# Designing a minibinder against an ArsR family regulator

The target is an ArsR family transcriptional regulator from Chloroflexota.

Target sequence: MARKTILHRLFSSKARAQLVTALFSDPEREYYMRELARATGQVVGSVQRELDNLEEMNLVVSQRRANAKFYRANRNHYLYQEMKSIVAKTTGADNGVPPVKTP

Starting binder sequence: SEEEFLEFMRELFRFLLDTADKYGLDGREFLALIFAFVEAADMIEDGEEATYESVRRILKEAGLLKSDFPPEERREIQYQIERLKEMLEAQ

Predicted complex (target, then binder):
Amino acid sequence: MARKTILHRLFSSKARAQLVTALFSDPEREYYMRELARATGQVVGSVQRELDNLEEMNLVVSQRRANAKFYRANRNHYLYQEMKSIVAKTTGADNGVPPVKTP
Amino acid sequence: SEEEFLEFMRELFRFLLDTADKYGLDGREFLALIFAFVEAADMIEDGEEATYESVRRILKEAGLLKSDFPPEERREIQYQIERLKEMLEAQ
């Protein structure tokens, strides 16, 4: 039986990397499932499975409020700072240029 | 052993970040370095031999490595792959 590492599960696919990127780029923001589906271009079922995997690794936490479930990066994870730094380097793609945001 | 694995992952992530800074890797080059270690982990889990040459080949195929790392960096990469193997086999 093959064992999967945190490294493998985080960076084995473009869609998974995009999900990790979204969550760790703005770790204080909480997201609905559908927001994350839009951000990754994935169907909800696939995003749910990946979120379940990330919760199992303790990299994501979820909380129910009212009738909705919210997800965010687990800021208390042992690897939190390293994950933030990795995402920052890979999300920017080029040094010193932040994601474009037009006023 | 989960604590040991998490400590190794933290060390590996810091090593990758430090390598990117030391050699001025841009985001694309850094991502390729990460993927090389992901592939090394896959090779190890499949029972294949993973070494510095495995990482070098992946980076070269991606068009991101024009020359070898210095000998001391090659040894560090090899060491990290050996640590990765130990941690995966202990799981």
């Amino acid at each position: 039986m093959a064992r999967k590492t945190i490294l493998h599960r985080l960076f084995s696919s473009k869609a998974r990397a995009q999900l990790v990127t979204a969550l760790f780029s703005d770790p204080e923001r909480e997201y609905y499932m559908r927001e994350l589906a839009r951000a990754t271009g994935q169907v909800v079922g696939s995003v749910q499975r990946e979120l379940d995997n990330l919760e199992e690794m303790n990299l994501v936490v979820s909380q129910r409020r009212a009738n909705a479930k919210f997800y965010r990066a687990n800021r208390n994870h042992y690897l939190y700072q390293e994950m933030k730094s990795i995402v920052a380097k890979t999300t920017g793609a080029d040094n010193g240029v932040p994601p474009v945001k037009t006023p | 052993s989960e604590e040991e694995f998490l400590e190794f992952m933290r060390e590996l992530f810091r090593f990758l970040l430090d390598t990117a800074d030391k050699y001025g890797l841009d985001g694309r080059e850094f991502l390729a370095l990460i993927f090389a270690f992901v592939e090394a982990a896959d090779m190890i889990e499949d029972g294949e031999e993973a070494t510095y040459e495995s990482v070098r080949r992946i980076l070269k195929e991606a068009g991101l490595l024009k020359s070898d790392f210095p000998p001391e960096e090659r040894r560090e990469i090899q060491y990290q792959i050996e640590r990765l193997k130990e941690m995966l086999e202990a799981q």

Nothing here is measured at the bench: every structure and every outcome is a computed prediction.

## Round 1

Q: The binder's Asp68 sits in a loop, with no lasting target contact. Will changing aspartate 68 to glutamate let the binder engage the target more strongly?

A: No, about as strongly, by prediction. The longer acid also finds no partner, and the starting sequence remains the working design.

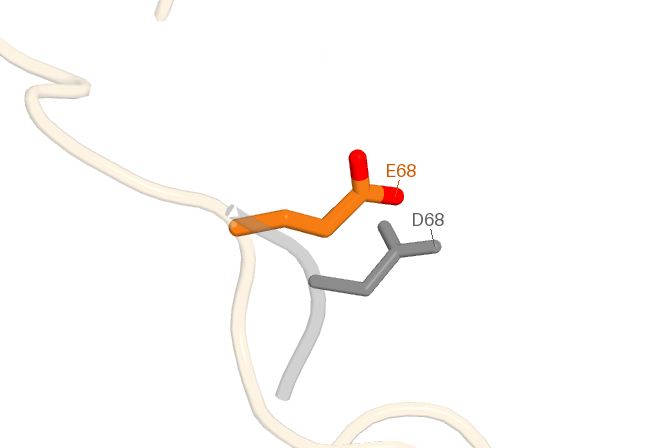
Aspartate 68 to glutamate, with the old side chain gray and the new one orange; target residues, blue in close-ups, are too distant to appear. Only one of the repeated predictions is pictured each time, with dashes for its possible hydrogen bonds; only those that persist from model to model count as bonds in the text.

## Round 2

Q: Ala20, in binder helix 1, rests against target Lys89. Is alanine 20 to glycine beneficial, detrimental or neutral?

A: Neutral, as modelled. Glycine only grazes Lys89, suggesting that the methyl group contributes little. The working design keeps alanine.

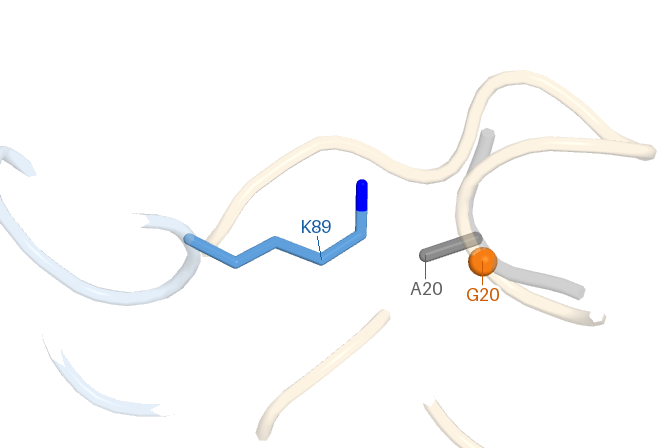
Alanine 20 to glycine, beside target Lys89.

## Round 3

Q: Binder Ala20 touches target Lys89, while Phe30, in binder helix 2, lies against target Ile86, Lys89 and Thr90. Should alanine 20 to histidine with phenylalanine 30 to tyrosine leave binding intact, or change it?

A: Change it, for the worse, in the prediction. No reliable bound arrangement emerges, and both substitutions are dropped. Either larger side chain might crowd the target helix.

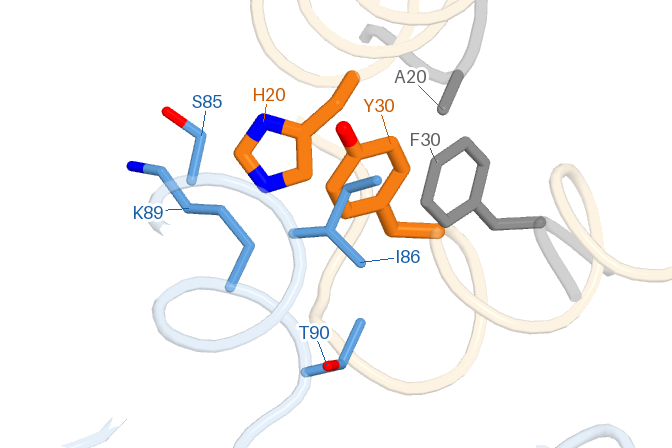
Alanine 20 to histidine and phenylalanine 30 to tyrosine, near target Ile86, Lys89 and Thr90.

## Round 4

Q: Leu31, in binder helix 2, contacts target Thr90. Does leucine 31 to lysine undermine what the working design already does well?

A: No, predicted binding keeps pace. Lysine still meets Thr90, perhaps because its hydrocarbon stem can stand in for leucine. The working design is unchanged.

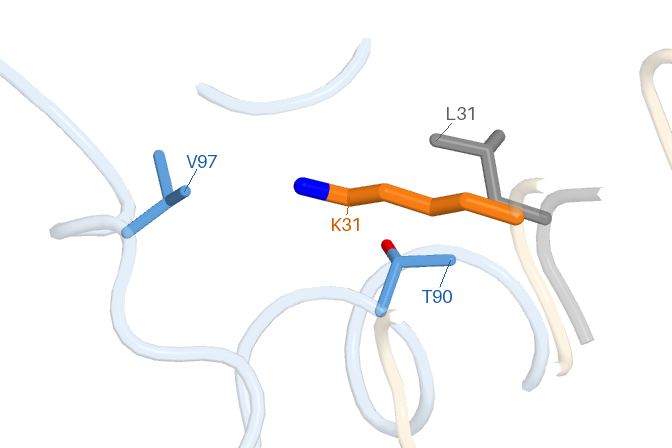
Leucine 31 to lysine, with target Thr90 and Val97.

## Round 5

Q: Binder Phe5, in helix 1, touches target Thr5 and Ile6; binder Phe35, in helix 2, touches target Phe11. Will phenylalanine 5 to histidine with phenylalanine 35 to tryptophan strengthen engagement?

A: Yes, the binder is predicted to engage more strongly, and both substitutions are carried forward. Histidine keeps the Thr5 contact and hydrogen-bonds to the backbone of target Ile6, while tryptophan only brushes Phe11. Neither can be credited alone.

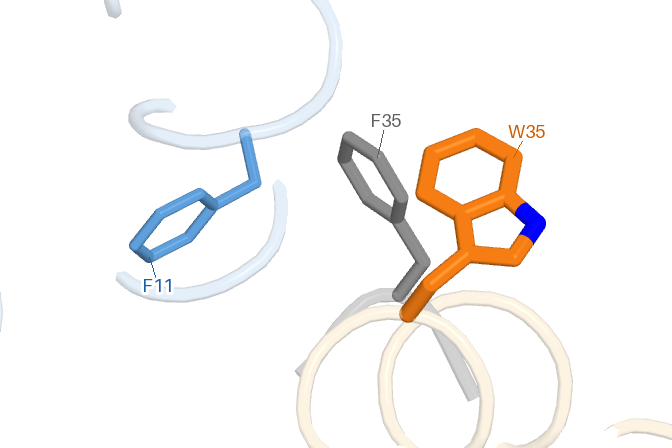
Phenylalanine 35 to tryptophan, beside target Phe11.

## Round 6

Q: Binder His5 contacts target Thr5 and Ile6, and Arg28, in binder helix 2, skims target Ala93 and Asp94. Which label fits histidine 5 to alanine with arginine 28 to glutamine: beneficial, detrimental or neutral?

A: Neutral, by computation, and neither is adopted. Neither new residue holds a target contact, so the histidine's hydrogen bond appears dispensable.

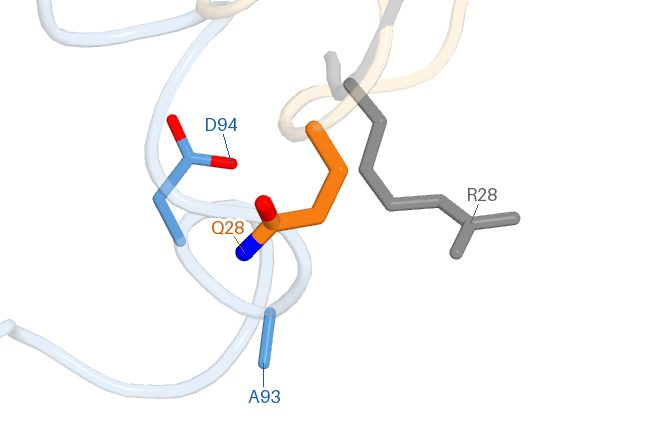
Arginine 28 to glutamine, near target Ala93 and Asp94.

## Round 7

Q: In binder helix 1, Glu2 has no lasting target contact, while Leu17 sits against target Ser85, Ile86 and Lys89. Should we expect glutamate 2 to arginine with leucine 17 to lysine to preserve binding, or change it?

A: Expect a change for the worse; the pair is discarded. Binder Arg2 finds no partner, and Lys17 retains only target Lys89. Other contacts shift, but lost hydrophobic packing at position 17 is a plausible cause.

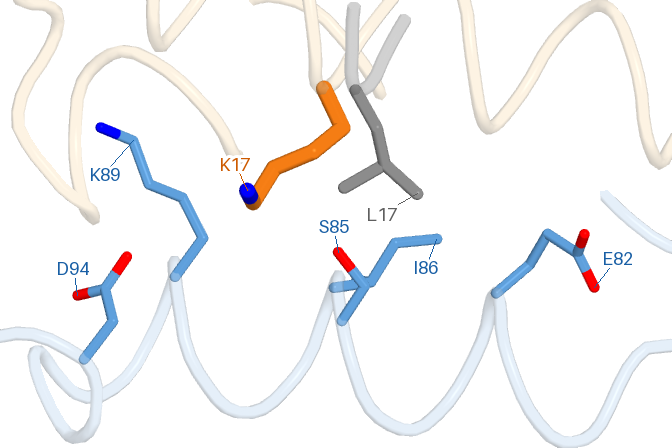
Leucine 17 to lysine, facing target Ser85, Ile86 and Lys89.

## Round 8

Q: Binder Leu17 touches target Ser85, Ile86 and Lys89, and binder Asp21, one turn along, forms a salt bridge with that lysine. Does leucine 17 to glutamate with aspartate 21 to asparagine undermine the working design?

A: Yes, it undermines predicted binding, so neither stays. Glutamate merely grazes target Ser85, and asparagine replaces the salt bridge with a hydrogen bond. Reduced packing and the lost charge pair could both contribute.

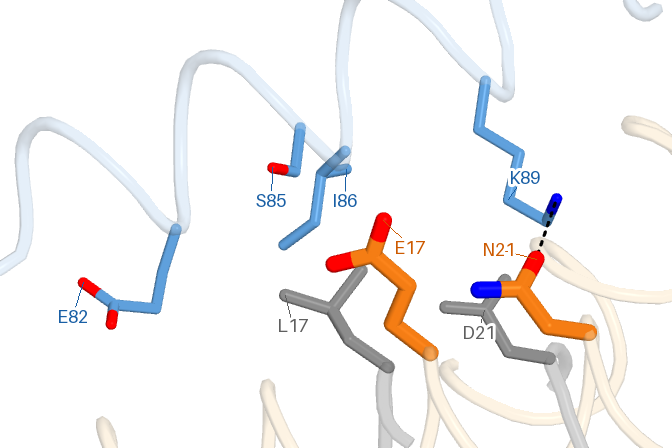
Leucine 17 to glutamate and aspartate 21 to asparagine, with target Ser85, Ile86 and Lys89.

## Round 9

Q: Arg14, in binder helix 1, forms a salt bridge with target Glu82, and binder Leu31 touches target Thr90. Will arginine 14 to glutamate with leucine 31 to phenylalanine make the binder engage more strongly?

A: No, less strongly, as modelled, and both are set aside. Phenylalanine adds contacts from target Gly96 through Pro99, but binder Glu14 puts a negative charge beside target Glu82. Repulsion may outweigh the extra packing.

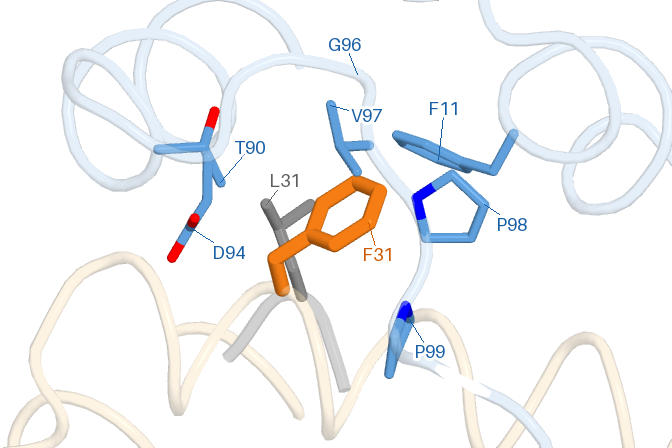
Leucine 31 to phenylalanine, with target Thr90 and Gly96 through Pro99.

## Round 10

Q: Glu3, in binder helix 1, has no regular target partner, and binder Leu31 meets target Thr90. Is glutamate 3 to lysine with leucine 31 to lysine beneficial, detrimental or neutral?

A: Beneficial, by prediction, and both enter the working design. Binder Lys3 stays unengaged. Lys31 keeps target Thr90, reaches target Ala93, Asp94 and Asn95, and hydrogen-bonds to the Asp94 backbone. This may help, but Lys31 alone is neutral in round 4, so Lys3 or the round 5 substitutions may matter too.

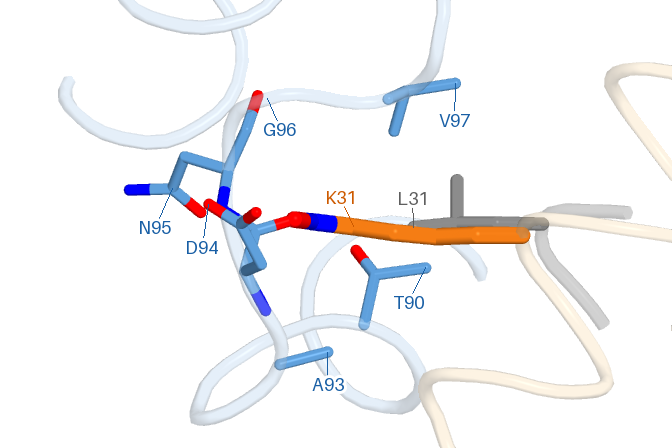
Leucine 31 to lysine, beside target Thr90, Ala93, Asp94 and Asn95.

## Round 11

Q: Binder Lys31 contacts target Thr90 and Ala93 through Asn95, and binder Trp35 now lies on target Pro98, Pro99 and Val100. Should lysine 31 to leucine with tryptophan 35 to tyrosine leave binding intact, or change it?

A: Leave it intact, as computed. Leucine touches target Thr90 and Asn95, and tyrosine meets target Phe11, suggesting that this region accepts alternative packing. The working design keeps Lys31 and Trp35.

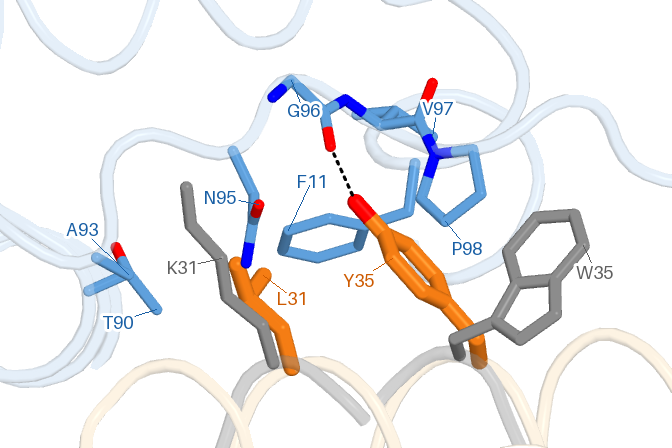
Lysine 31 to leucine and tryptophan 35 to tyrosine, near target Phe11, Thr90, Asn95 and Pro98.

## Round 12

Q: Binder Phe30 covers target Ile86, Lys89 and Thr90. Does phenylalanine 30 to aspartate undermine what the working design does well?

A: Yes, predicted binding suffers severely, and phenylalanine stays. The variant cannot be placed reliably on the target. A small charged group probably cannot replace the ring's hydrophobic surface, even with a lysine nearby.

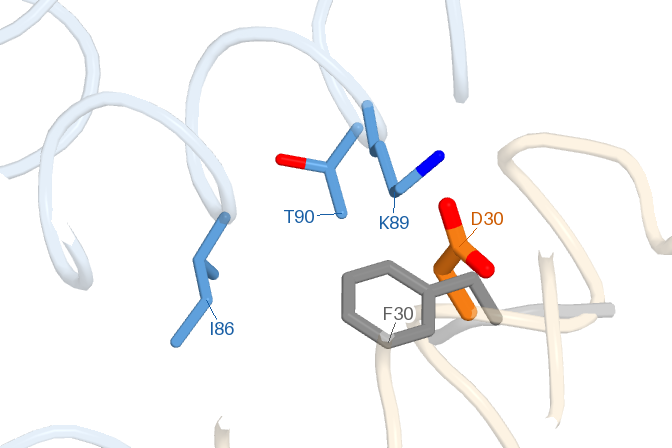
Phenylalanine 30 to aspartate, overlaid on the earlier design's pose, with target Ile86, Lys89 and Thr90.

## Round 13

Q: Arg10, in binder helix 1, hydrogen-bonds to the target's Tyr78 backbone, touches its Leu79 and pairs with its Glu82. Binder Leu17 contacts target Ser85, Ile86 and Lys89. Will arginine 10 to isoleucine with leucine 17 to serine strengthen engagement?

A: No, predicted engagement is far weaker, and neither is kept. The modelled complex is too uncertain to show new contacts. Shortening both side chains may strip too much from the helix's binding face.

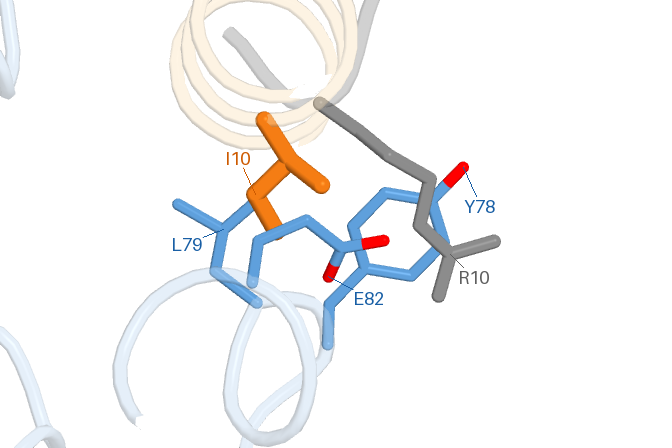
Arginine 10 to isoleucine, overlaid on the earlier design's pose, with target Tyr78, Leu79 and Glu82.

## Round 14

Q: Phe13, in binder helix 1, nestles among target Leu10, Glu82, Met83 and Ile86, and binder Arg14 pairs with that glutamate. Which label fits phenylalanine 13 to valine with arginine 14 to tyrosine: beneficial, detrimental or neutral?

A: Detrimental, with a large predicted loss, so both are dropped. Valine touches target Leu7, Glu82 and Ile86 but misses Leu10 and Met83, and tyrosine holds no contact. An underfilled pocket and the missing salt bridge are both plausible causes.

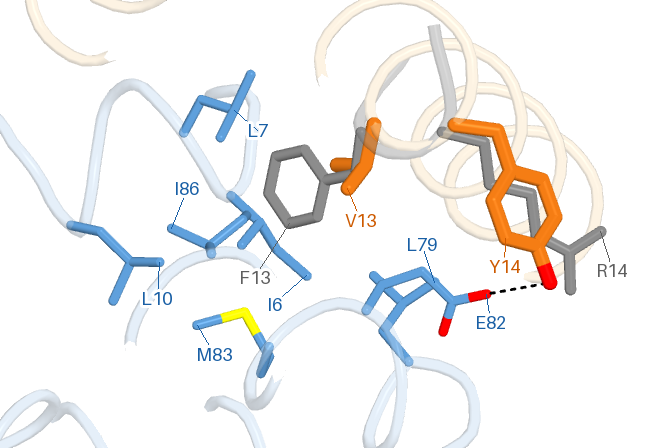
Phenylalanine 13 to valine and arginine 14 to tyrosine, among target Leu7, Leu10, Glu82, Met83 and Ile86.

## Round 15

Q: Leu6, in binder helix 1, leans on target Tyr78 and Leu79. Should leucine 6 to glutamine leave binding intact, or change it?

A: Change it, for the better, in the prediction; glutamine is carried forward. It touches only Tyr78. Binder Phe13 gains target Phe11, and binder Leu17 gains target Glu82, although binder Arg10 loses its salt bridge. The benefit may come from this broader repacking.

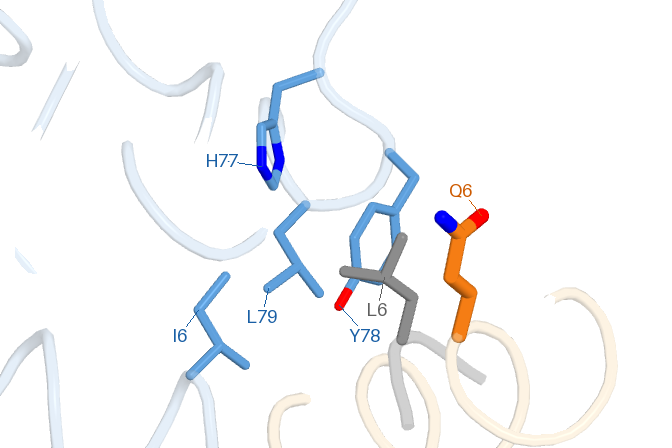
Leucine 6 to glutamine, near target Tyr78 and Leu79.

## Round 16

Q: Binder Phe13 sits in a pocket including target Leu7, Phe11 and Met83, and binder Phe30 covers target Ile86, Lys89 and Thr90. Does phenylalanine 13 to tyrosine with phenylalanine 30 to leucine undermine the working design?

A: Yes, modelled binding falls sharply, and both phenylalanines stay. Tyrosine loses target Phe11 and Met83, and leucine loses target Ile86. The hydroxyl may suit the greasy pocket poorly, leucine may lack reach, or both.

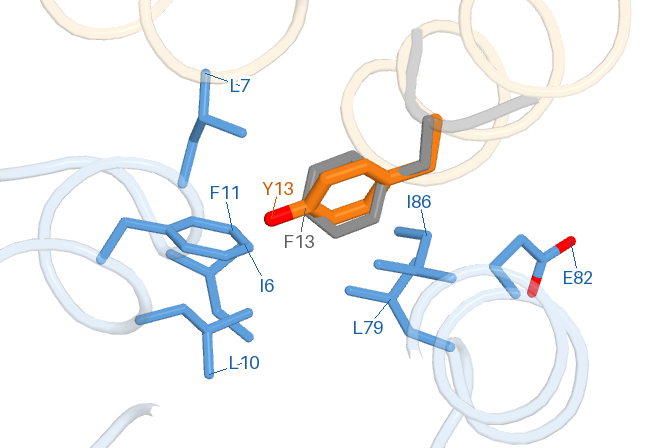
Phenylalanine 13 to tyrosine, among target Leu7, Leu10, Phe11 and Ile86.

## Round 17

Q: Binder Ala20 now just brushes target Lys89, which forms a salt bridge with binder Asp21. Will alanine 20 to aspartate with aspartate 21 to glutamate let the binder engage more strongly?

A: No, less strongly, by prediction, and the pair is discarded. Binder Asp20 takes over the salt bridge, while binder Glu21 and Leu17 lose touch with the lysine. Moving the charge may draw Lys89 away from useful packing.

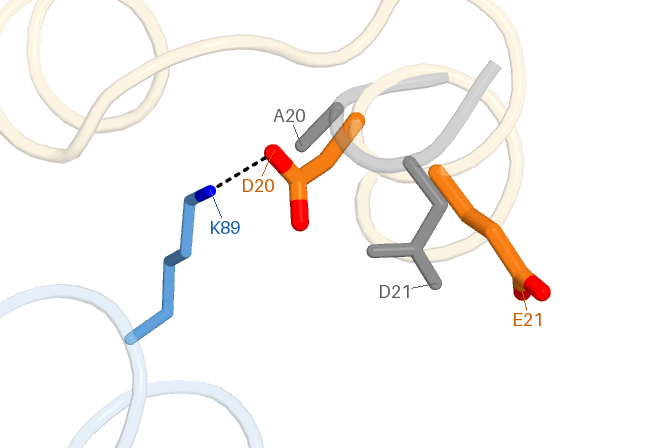
Alanine 20 to aspartate and aspartate 21 to glutamate, beside target Lys89.

## Round 18

Q: Asp26 lies in a binder loop without a persistent target contact. Is aspartate 26 to serine beneficial, detrimental or neutral?

A: Beneficial, as computed, and serine is adopted. It also makes no lasting contact. Binder Trp35 picks up target Pro99, but the contacts do not clearly explain the gain.

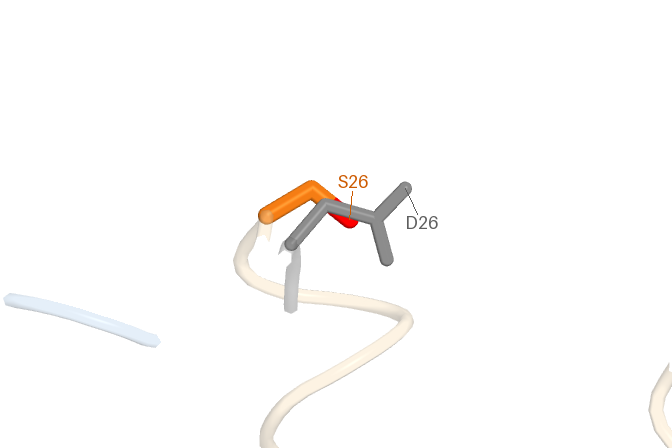
Aspartate 26 to serine, with no target residue near enough to draw.

## What this target wants from a binder

The best design is the one from round 18, carrying Lys3, His5, Gln6, Ser26, Lys31 and Trp35. It is predicted to bind far better than the start, with a confidently modelled interface.

Final binder sequence: SEKEHQEFMRELFRFLLDTADKYGLSGREFKALIWAFVEAADMIEDGEEATYESVRRILKEAGLLKSDFPPEERREIQYQIERLKEMLEAQ

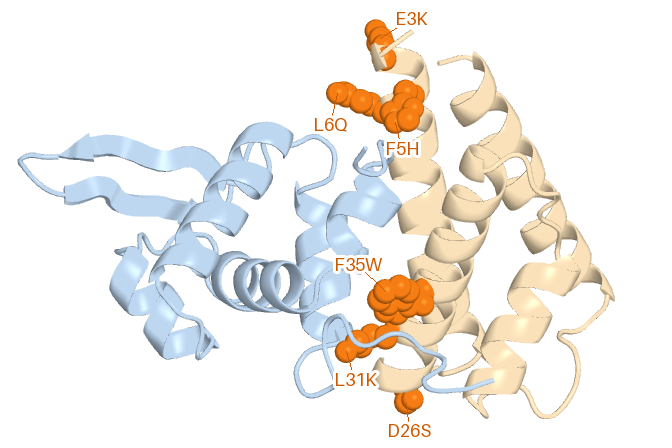
The final complex, with the target pale blue, the binder pale orange and side chains that differ from the start as orange spheres.

The predictions favor a hydrophobic center. Binder Phe13 fills the pocket formed by target Leu7, Leu10, Phe11, Leu79, Met83 and Ile86, while binder Leu17 and Phe30 cover the target helix around Ile86 and Lys89. Of these binder residues, only Phe30 is tested alone.

Beside that center, they favor complementary charges: binder Arg14 against target Glu82, and binder Asp21 against target Lys89. At the rim, glutamine is preferred to leucine at binder position 6, and away from the interface serine is preferred to aspartate at 26. Positions 5, 31 and 35 appear more forgiving, with lysine or leucine tolerated at 31 and several aromatics at 35.

The predictions disfavor designs that shrink or add polarity to the central side chains, place an acid opposite target Glu82, or neutralize or relocate the acid facing target Lys89.